# Substitutions in a minibinder against a bacterial NADPH-dependent oxidoreductase

This site on a bacterial NADPH-dependent oxidoreductase mixes nonpolar side chains with charged groups and exposed backbone. A binder must cover the greasy surface without stripping water from polar groups and leaving them unpartnered. The structures and binding changes described here all come from computer prediction, not laboratory measurement.

Target sequence: MRLLMMAASLRRGSYNKKLVRLTASLARAEGVDVDVAEFSEFPVPTYNFDDEEGTGIPVGAQAFAQRLGEASGVVISSPEYNHSLPGTIKNLIDWVSRIRPLPFKNKHALLLSASPSVVGGNRGLWALRVPLEAMEVLVYPSMFSLAKANQAFGDDGELLDPKLAQRLDSILGSYLRMAGALENTHA

Starting 65-residue minibinder: SFVKEVLDMLEEYANPKFDYMRDTALYYAGAAQYAIDNGYERPAKMLRETLKDLADIYYGLVVND

Predicted complex (target, then binder):
């Protein structure tokens, strides 16, 4: 099993990048082959049908499709903007959705968020499920939202609260078991 | 209805060992029923197909345990 993991953020100091790195470490400790990507590897212009008809699918969307094609699923740690998903990740999804065969088909996902807020970006994750599920991604029902993220990480990148660390590990573990069951059916 | 049949199976064959799959099937059963109730024909068809696959996997896990 190979997972693509990324934060839906271009910011260097994003808490979602810290959360992705931690989650990648936990998954690798379980024997998972993890591809950690930077969101900046997939640059796309704002989706426009005229541009699709004229110049075609941008190389950033094709790059994401290739990385996703090498993976069984994706783990996304996403900020919340205006109670919703970032426009940047939505725009990438819009472009990738134009590729045939559909790169999202038969993929699964785990959604994470990290935010200084008391809700930890949870509302943005509910919004992010919609386009992914429309693209036929099987999104794991449990999600992890890290509240007060500005206080949550130690110097080595671990979570300071052992209950939060155990909850992340538990959600990841059950997601990996679901993913394994799906992979055995699709193999 | 198909969704009700899946929900009945998930209740009858509840096994905490496989909650990672049962919880997923329950979620997609709710999503499928919502699409059906609101007349969203294409989403309803897609979600029923997903739900069937999840239900089949879950049932196989439970009966082979």
């Amino acid at each position: 099993m190979r997972l693509l993991m990324m934060a839906a953020s271009l910011r260097r100091g994003s808490y979602n990048k810290k959360l992705v790195r931690l989650t990648a470490s936990l998954a690798r400790a379980e024997g998972v082959d993890v591809d950690v990507a930077e969101f900046s590897e997939f640059p796309v212009p704002t989706y426009n049908f005229d541009d699709e008809e004229g110049t075609g699918i941008p190389v950033g969307a094709q790059a994401f499709a290739q990385r996703l094609g090498e993976a069984s699923g994706v783990v996304i740690s996403s900020p919340e903007y205006n109670h919703s998903l970032p426009g940047t990740i939505k725009n990438l999804i819009d472009w990738v959705s134009r590729i045939r065969p559909l790169p999202f088909k038969n993929k699964h996902a785990l959604l994470l968020s990290a935010s200084p807020s008391v809700v930890g970006g949870n509302r943005g994750l509910w919004a992010l499920r919609v386009p992914l599920e429309a693209m036929e991604v099987l999104v794991y029902p449990s999600m992890f939202s890290l509240a007060k993220a500005n206080q949550a990480f130690g110097d080595d990148g671990e979570l300071l609260d052992p209950k939060l660390a155990q909850r992340l590990d538990s959600i990841l573990g059950s997601y990996l078991r679901m993913a394994g069951a799906l992979e055995n059916t699709h193999a | 209805s198909f969704v009700k049949e899946v929900l009945d199976m998930l209740e009858e064959y509840a096994n905490p060992k496989f909650d990672y799959m049962r919880d997923t099937a329950l979620y997609y059963a709710g999503a499928a029923q919502y699409a059906i109730d609101n007349g969203y024909e294409r989403p309803a068809k897609m979600l029923r197909e997903t739900l069937k696959d999840l239900a089949d996997i879950y049932y196989g896990l439970v009966v082979n345990d």

The binder meets the target with helices 2 and 3. Each candidate is made from the running best and compared with it.

## p.Met46Trp

Binder Met46, in helix 3, rests against target Glu136. With tryptophan in its place, predicted binding is stronger, and the substitution is kept. Trp46 retains that contact and also reaches target Val137, probably because its broad ring covers more of the loop.

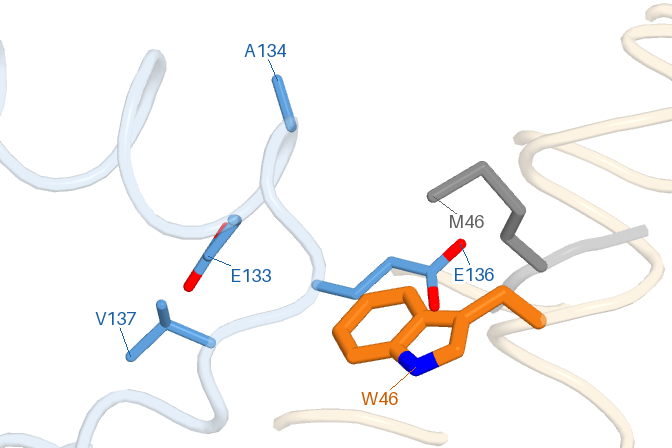
The p.Met46Trp substitution, with the old side chain gray, the new one orange, and target Glu133, Ala134, Glu136 and Val137 blue. These views use one predicted model apiece and draw its polar contacts as dashes; only those that persist from model to model count as bonds in the text.

## p.Leu47Tyr

The neighboring binder residue, Leu47, has no lasting contact with the target. The tyrosine candidate is predicted to bind far more tightly and becomes the running best. Tyr47 lies against target Glu133 and hydrogen-bonds to it, taking over from binder Tyr28, while binder Thr50 replaces Leu54 against target Leu138. The gain plausibly comes from a hydroxyl that reaches the carboxylate, which leucine cannot offer.

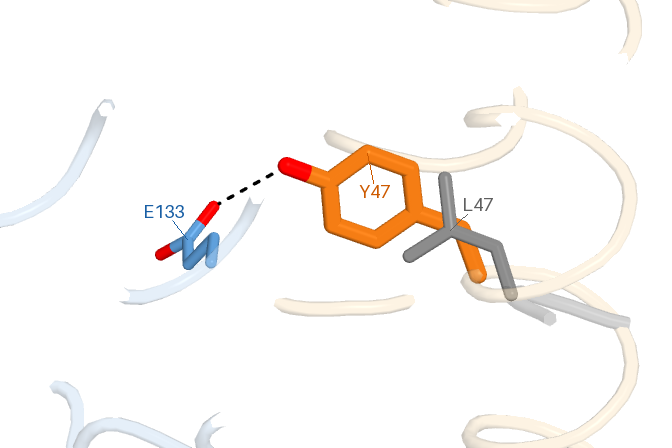
The p.Leu47Tyr substitution beside target Glu133.

## p.Thr24Pro and p.Trp46Asn

Proline replaces binder Thr24, which touches target Pro141 and Met178 from helix 2, and asparagine replaces Trp46, now against target Glu133, Glu136 and Val137. Computed binding goes down, and the pair is set aside. Pro24 adds a contact with target Tyr140, but Asn46 keeps only Glu136. The lost ring may outweigh the added contact, although this candidate cannot separate the effects.

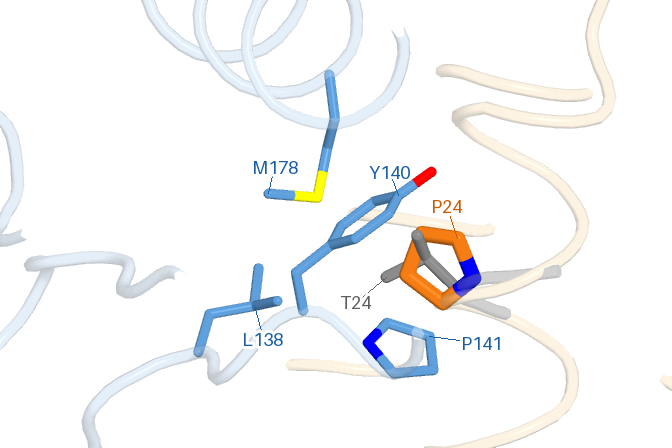
The p.Thr24Pro substitution among target Leu138, Tyr140, Pro141 and Met178.

## p.Tyr27Arg

Binder Tyr27, in helix 2, hydrogen-bonds to target Arg129 and Glu133 and leans on both and on Pro141. With arginine here, the design is far less likely to bind, by the model, so tyrosine stays. Arg27 forms a salt bridge with Glu133 but brings its positive charge close to Arg129. Repulsion and the loss of tyrosine's contacts probably cost more than the bridge returns.

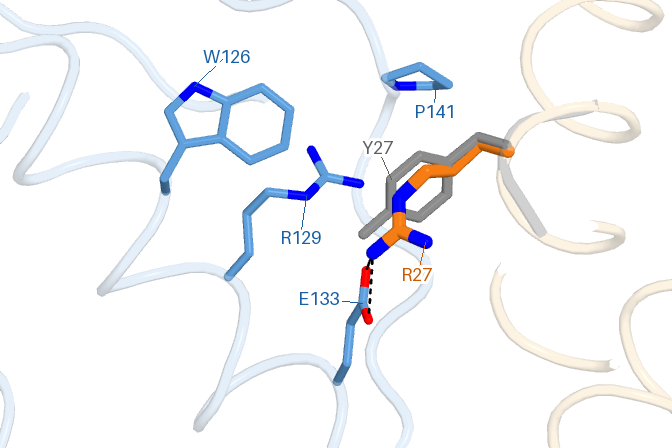
The p.Tyr27Arg substitution with target Trp126, Arg129, Glu133 and Pro141.

## p.Trp46Lys

Lysine replaces binder Trp46, whose ring spans target Glu133, Glu136 and Val137. Predicted binding is much weaker, and tryptophan is retained. Lys46 makes a salt bridge with Glu136 but gives up the ring's packing, and binder Thr50 leaves target Leu138. Despite the nearby acids, this position appears to need surface coverage more than opposite charge.

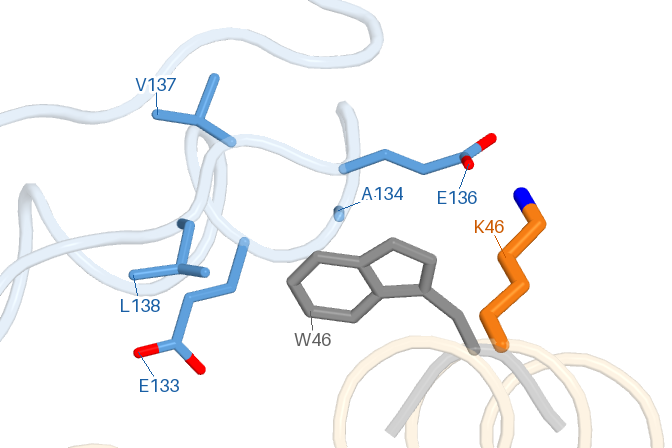
The p.Trp46Lys substitution near target Glu133, Glu136, Val137 and Leu138.

## p.Thr24Pro and p.Asp53Leu

Binder Thr24, against target Pro141 and Met178, again becomes proline, while Asp53 in helix 3, hydrogen-bonded to target His186, becomes leucine. Computed binding goes up, and both substitutions carry forward.

Target Tyr140 now touches Pro24 and hydrogen-bonds to the backbone of binder Tyr20. Leu53 meets target Leu182, and binder Trp46 and Leu54 settle against target Leu138. Added nonpolar contact may explain the gain, though neither substitution can take sole credit. The result also suggests that Asn46 was the liability in the earlier proline candidate.

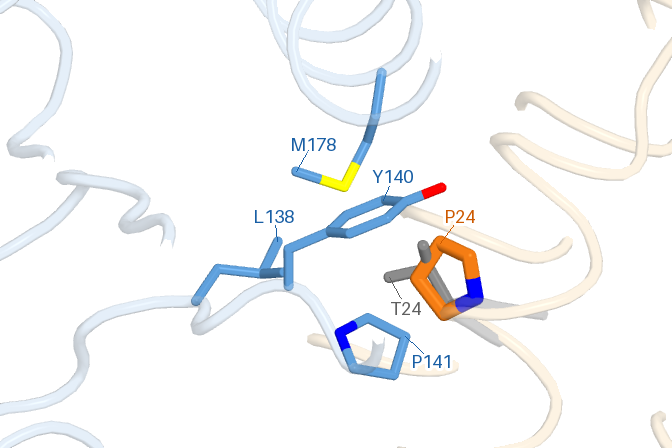
The p.Thr24Pro substitution with target Leu138, Tyr140, Pro141 and Met178.

## p.Leu54Lys and p.Ile57Pro

In binder helix 3, Leu54 contacts target Leu138, and Ile57 contacts target Leu182 and Thr185. Changing them to lysine and proline, respectively, is expected to hurt greatly, and neither is kept. No reliable bound arrangement emerges, so contacts cannot explain the loss. Charge beside a nonpolar patch and a proline disrupting the helix are both plausible causes.

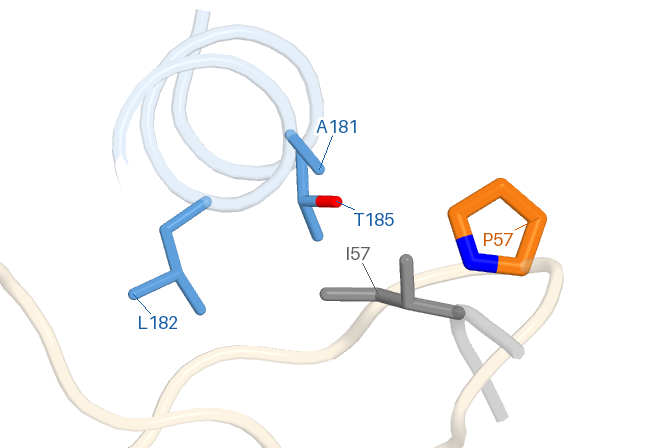
The p.Ile57Pro substitution overlaid on the earlier design's pose, near target Ala181, Leu182 and Thr185.

## p.Tyr27Glu, p.Tyr28Phe and p.Tyr47Asn

Three binder tyrosines change together. Tyr27 bonds to target Arg129 and Glu133, Tyr28 touches target Leu138 and bonds to the Val139 backbone, and Tyr47 bonds to Glu133. The candidate is predicted to bind far more weakly and is dropped. Its placement on the target is too uncertain to read contacts from, but removing all these hydroxyls likely dismantles the hydrogen-bond network.

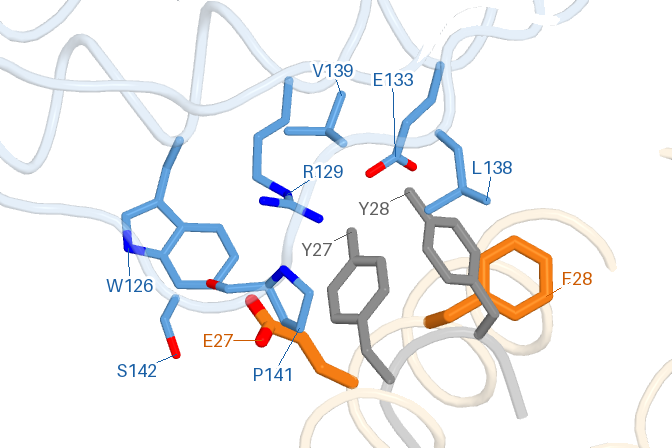
The p.Tyr27Glu and p.Tyr28Phe substitutions overlaid on the earlier design's pose, with target Arg129, Glu133, Leu138, Val139 and Pro141.

## p.Tyr27Phe

Phenylalanine removes only the hydroxyl through which binder Tyr27 bonds to target Arg129 and Glu133. Predicted binding is weaker, so the running best stands. Phe27 lies against target Trp126, Arg129 and Pro141 without those bonds, and binder Tyr28 picks up a bond to Glu133. The hydroxyl thus seems to contribute something that the ring alone cannot.

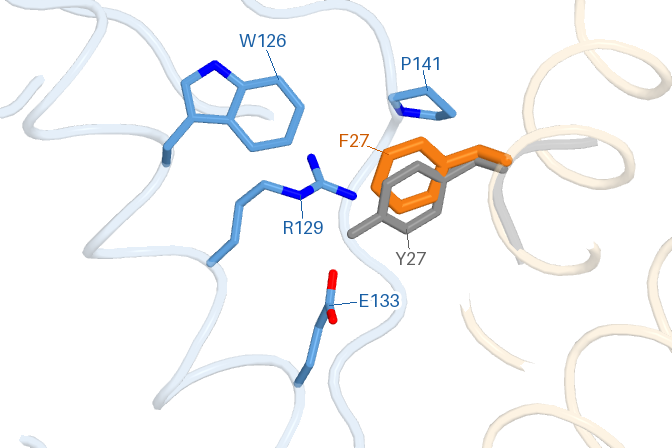
The p.Tyr27Phe substitution beside target Trp126, Arg129, Glu133 and Pro141.

## p.Asp19Asn and p.Pro24Ala

In binder helix 2, Asp19 only grazes target Tyr140, while Pro24 touches Tyr140, Pro141 and Met178. With asparagine and alanine, respectively, computed binding is essentially unchanged, and the pair is not adopted. Asn19 has no stable partner, and Ala24 keeps only Pro141. Proline's extra contacts may therefore be dispensable, unless the two substitutions offset each other.

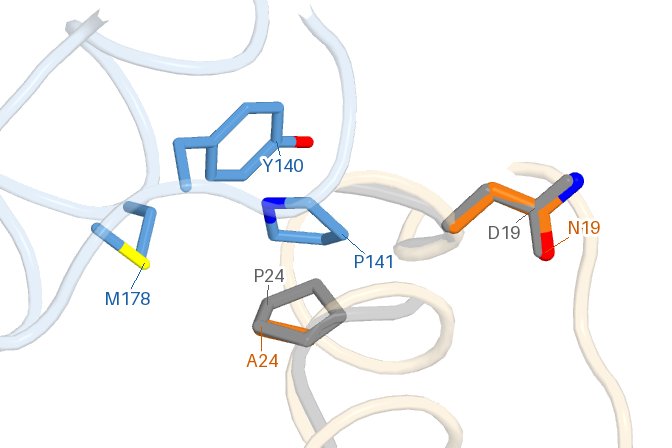
The p.Pro24Ala and p.Asp19Asn substitutions with target Tyr140, Pro141 and Met178.

## p.Asp19Gly and p.Leu53Phe

Glycine replaces binder Asp19, at the fringe of target Tyr140, and phenylalanine replaces Leu53, which touches target Leu182. By the model, this candidate is less likely to bind, and it is discarded. Gly19 makes no persistent contact, Phe53 reaches Leu182 and His186, and binder Trp46 loses target Leu138. Glycine may loosen helix 2, or the larger ring may shift the fit; the contacts do not settle which.

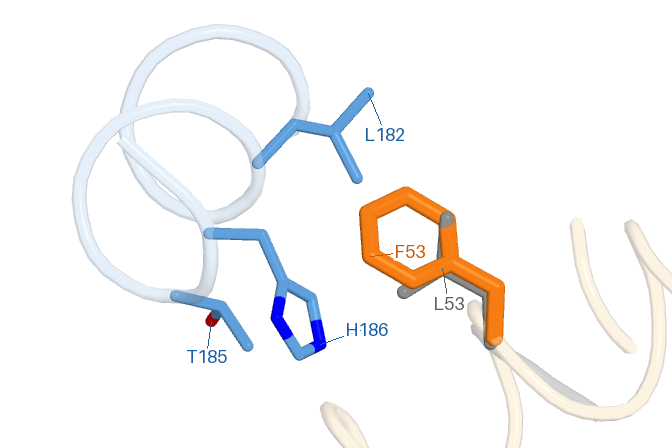
The p.Leu53Phe substitution near target Leu182, Thr185 and His186.

## p.Tyr27Leu

Leucine takes the place of binder Tyr27, the partner of target Arg129, Glu133 and Pro141. Computed binding goes down sharply, and tyrosine remains. Leu27 touches only Pro141, and binder Tyr47 no longer packs against Glu133, although Tyr28 gains contact there. Since phenylalanine costs less, both the ring and the hydroxyl appear to matter.

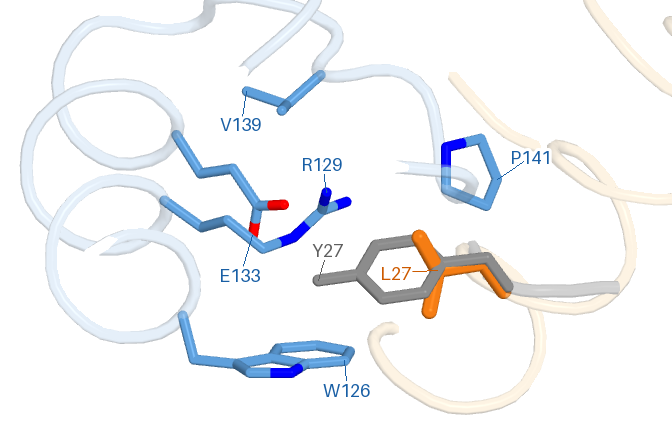
The p.Tyr27Leu substitution among target Trp126, Arg129, Glu133, Val139 and Pro141.

## p.Ala31Lys, p.Leu53Arg and p.Gly60Asn

Binder Ala31 in helix 2 and Gly60 in helix 3 lack steady partners, while Leu53 touches target Leu182. Together, the three substitutions are expected to help, and all join the running best.

Lys31 forms a salt bridge with target Glu133. Arg53 still lies along Leu182, hydrogen-bonds to its backbone and reaches target Ala187, while Asn60 makes no lasting contact. The new polar interactions are the likely source of the gain, but no substitution is tested alone.

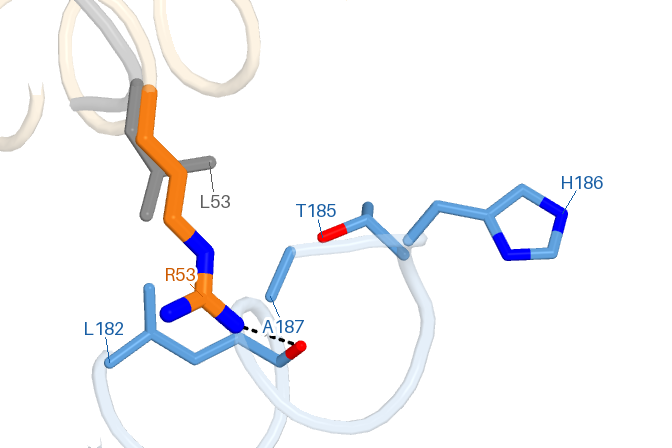
The p.Leu53Arg substitution with target Leu182, Thr185, His186 and Ala187.

## p.Ala14Pro

Binder Ala14 sits in a loop and does not engage the target. Proline leaves predicted binding about the same, so alanine stays. Pro14 finds no partner either, and its distance from the interface probably explains the tolerance.

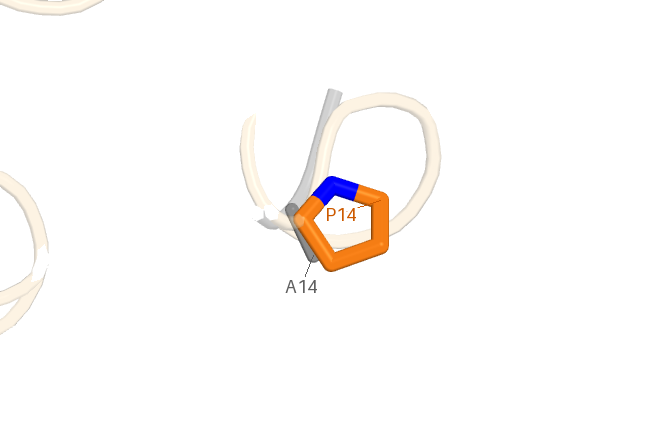
The p.Ala14Pro substitution, with no target residue near enough to be drawn.

## p.Asp23Glu, p.Tyr28Lys and p.Tyr47Ser

Binder Asp23, in helix 2, brushes target Pro141; Tyr28 engages target Leu138 and the Val139 backbone; and Tyr47 bonds to target Glu133. With all three replaced, predicted binding is far weaker, and the candidate is rejected. The model gives no dependable complex to inspect. Losing the tyrosines seems a likelier cause than the conservative change at position 23.

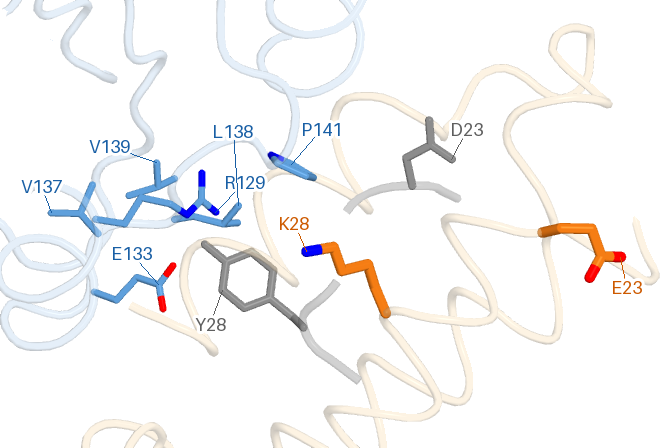
The p.Asp23Glu and p.Tyr28Lys substitutions overlaid on the earlier design's pose, near target Glu133, Leu138, Val139 and Pro141.

## The resulting design and the site's preferences

The best design overall carries p.Thr24Pro, p.Ala31Lys, p.Met46Trp, p.Leu47Tyr, p.Asp53Arg and p.Gly60Asn. It is predicted to bind far more tightly than the start, through a confidently modelled interface.

Final sequence: SFVKEVLDMLEEYANPKFDYMRDPALYYAGKAQYAIDNGYERPAKWYRETLKRLADIYYNLVVND

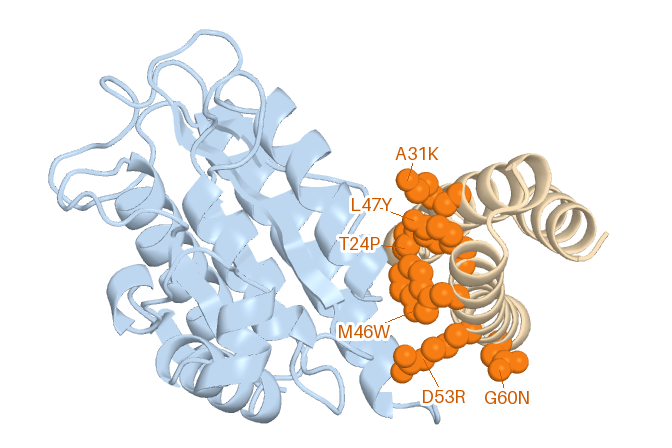
The final complex, with the target pale blue, the binder pale orange and side chains that differ from the start as orange spheres.

The predictions favor aromatic binder residues around the target's charged patch: tyrosine at 27 to bridge Arg129 and Glu133, tyrosine at 47 to bond to Glu133, and tryptophan at 46 to cover Glu136 and Val137. Binder Lys31 and Arg53 add polar interactions, though their support comes only from a combined change.

Elsewhere, the modelled interface relies largely on nonpolar contact. Binder Tyr20, Met21 and Pro24 gather around target Met178, with alanine apparently tolerated at 24. Binder Tyr28, Thr50 and Leu54 surround target Leu138, Tyr28 also bonds to the Val139 backbone, and binder Ile57 meets target Ala181, Leu182 and Thr185.

The predictions disfavor trading the rings at 27 or 46 for salt bridges, or dropping the hydroxyl at 27. They also disfavor replacing binder Tyr28 and Tyr47 together, and combining lysine at 54 with proline at 57.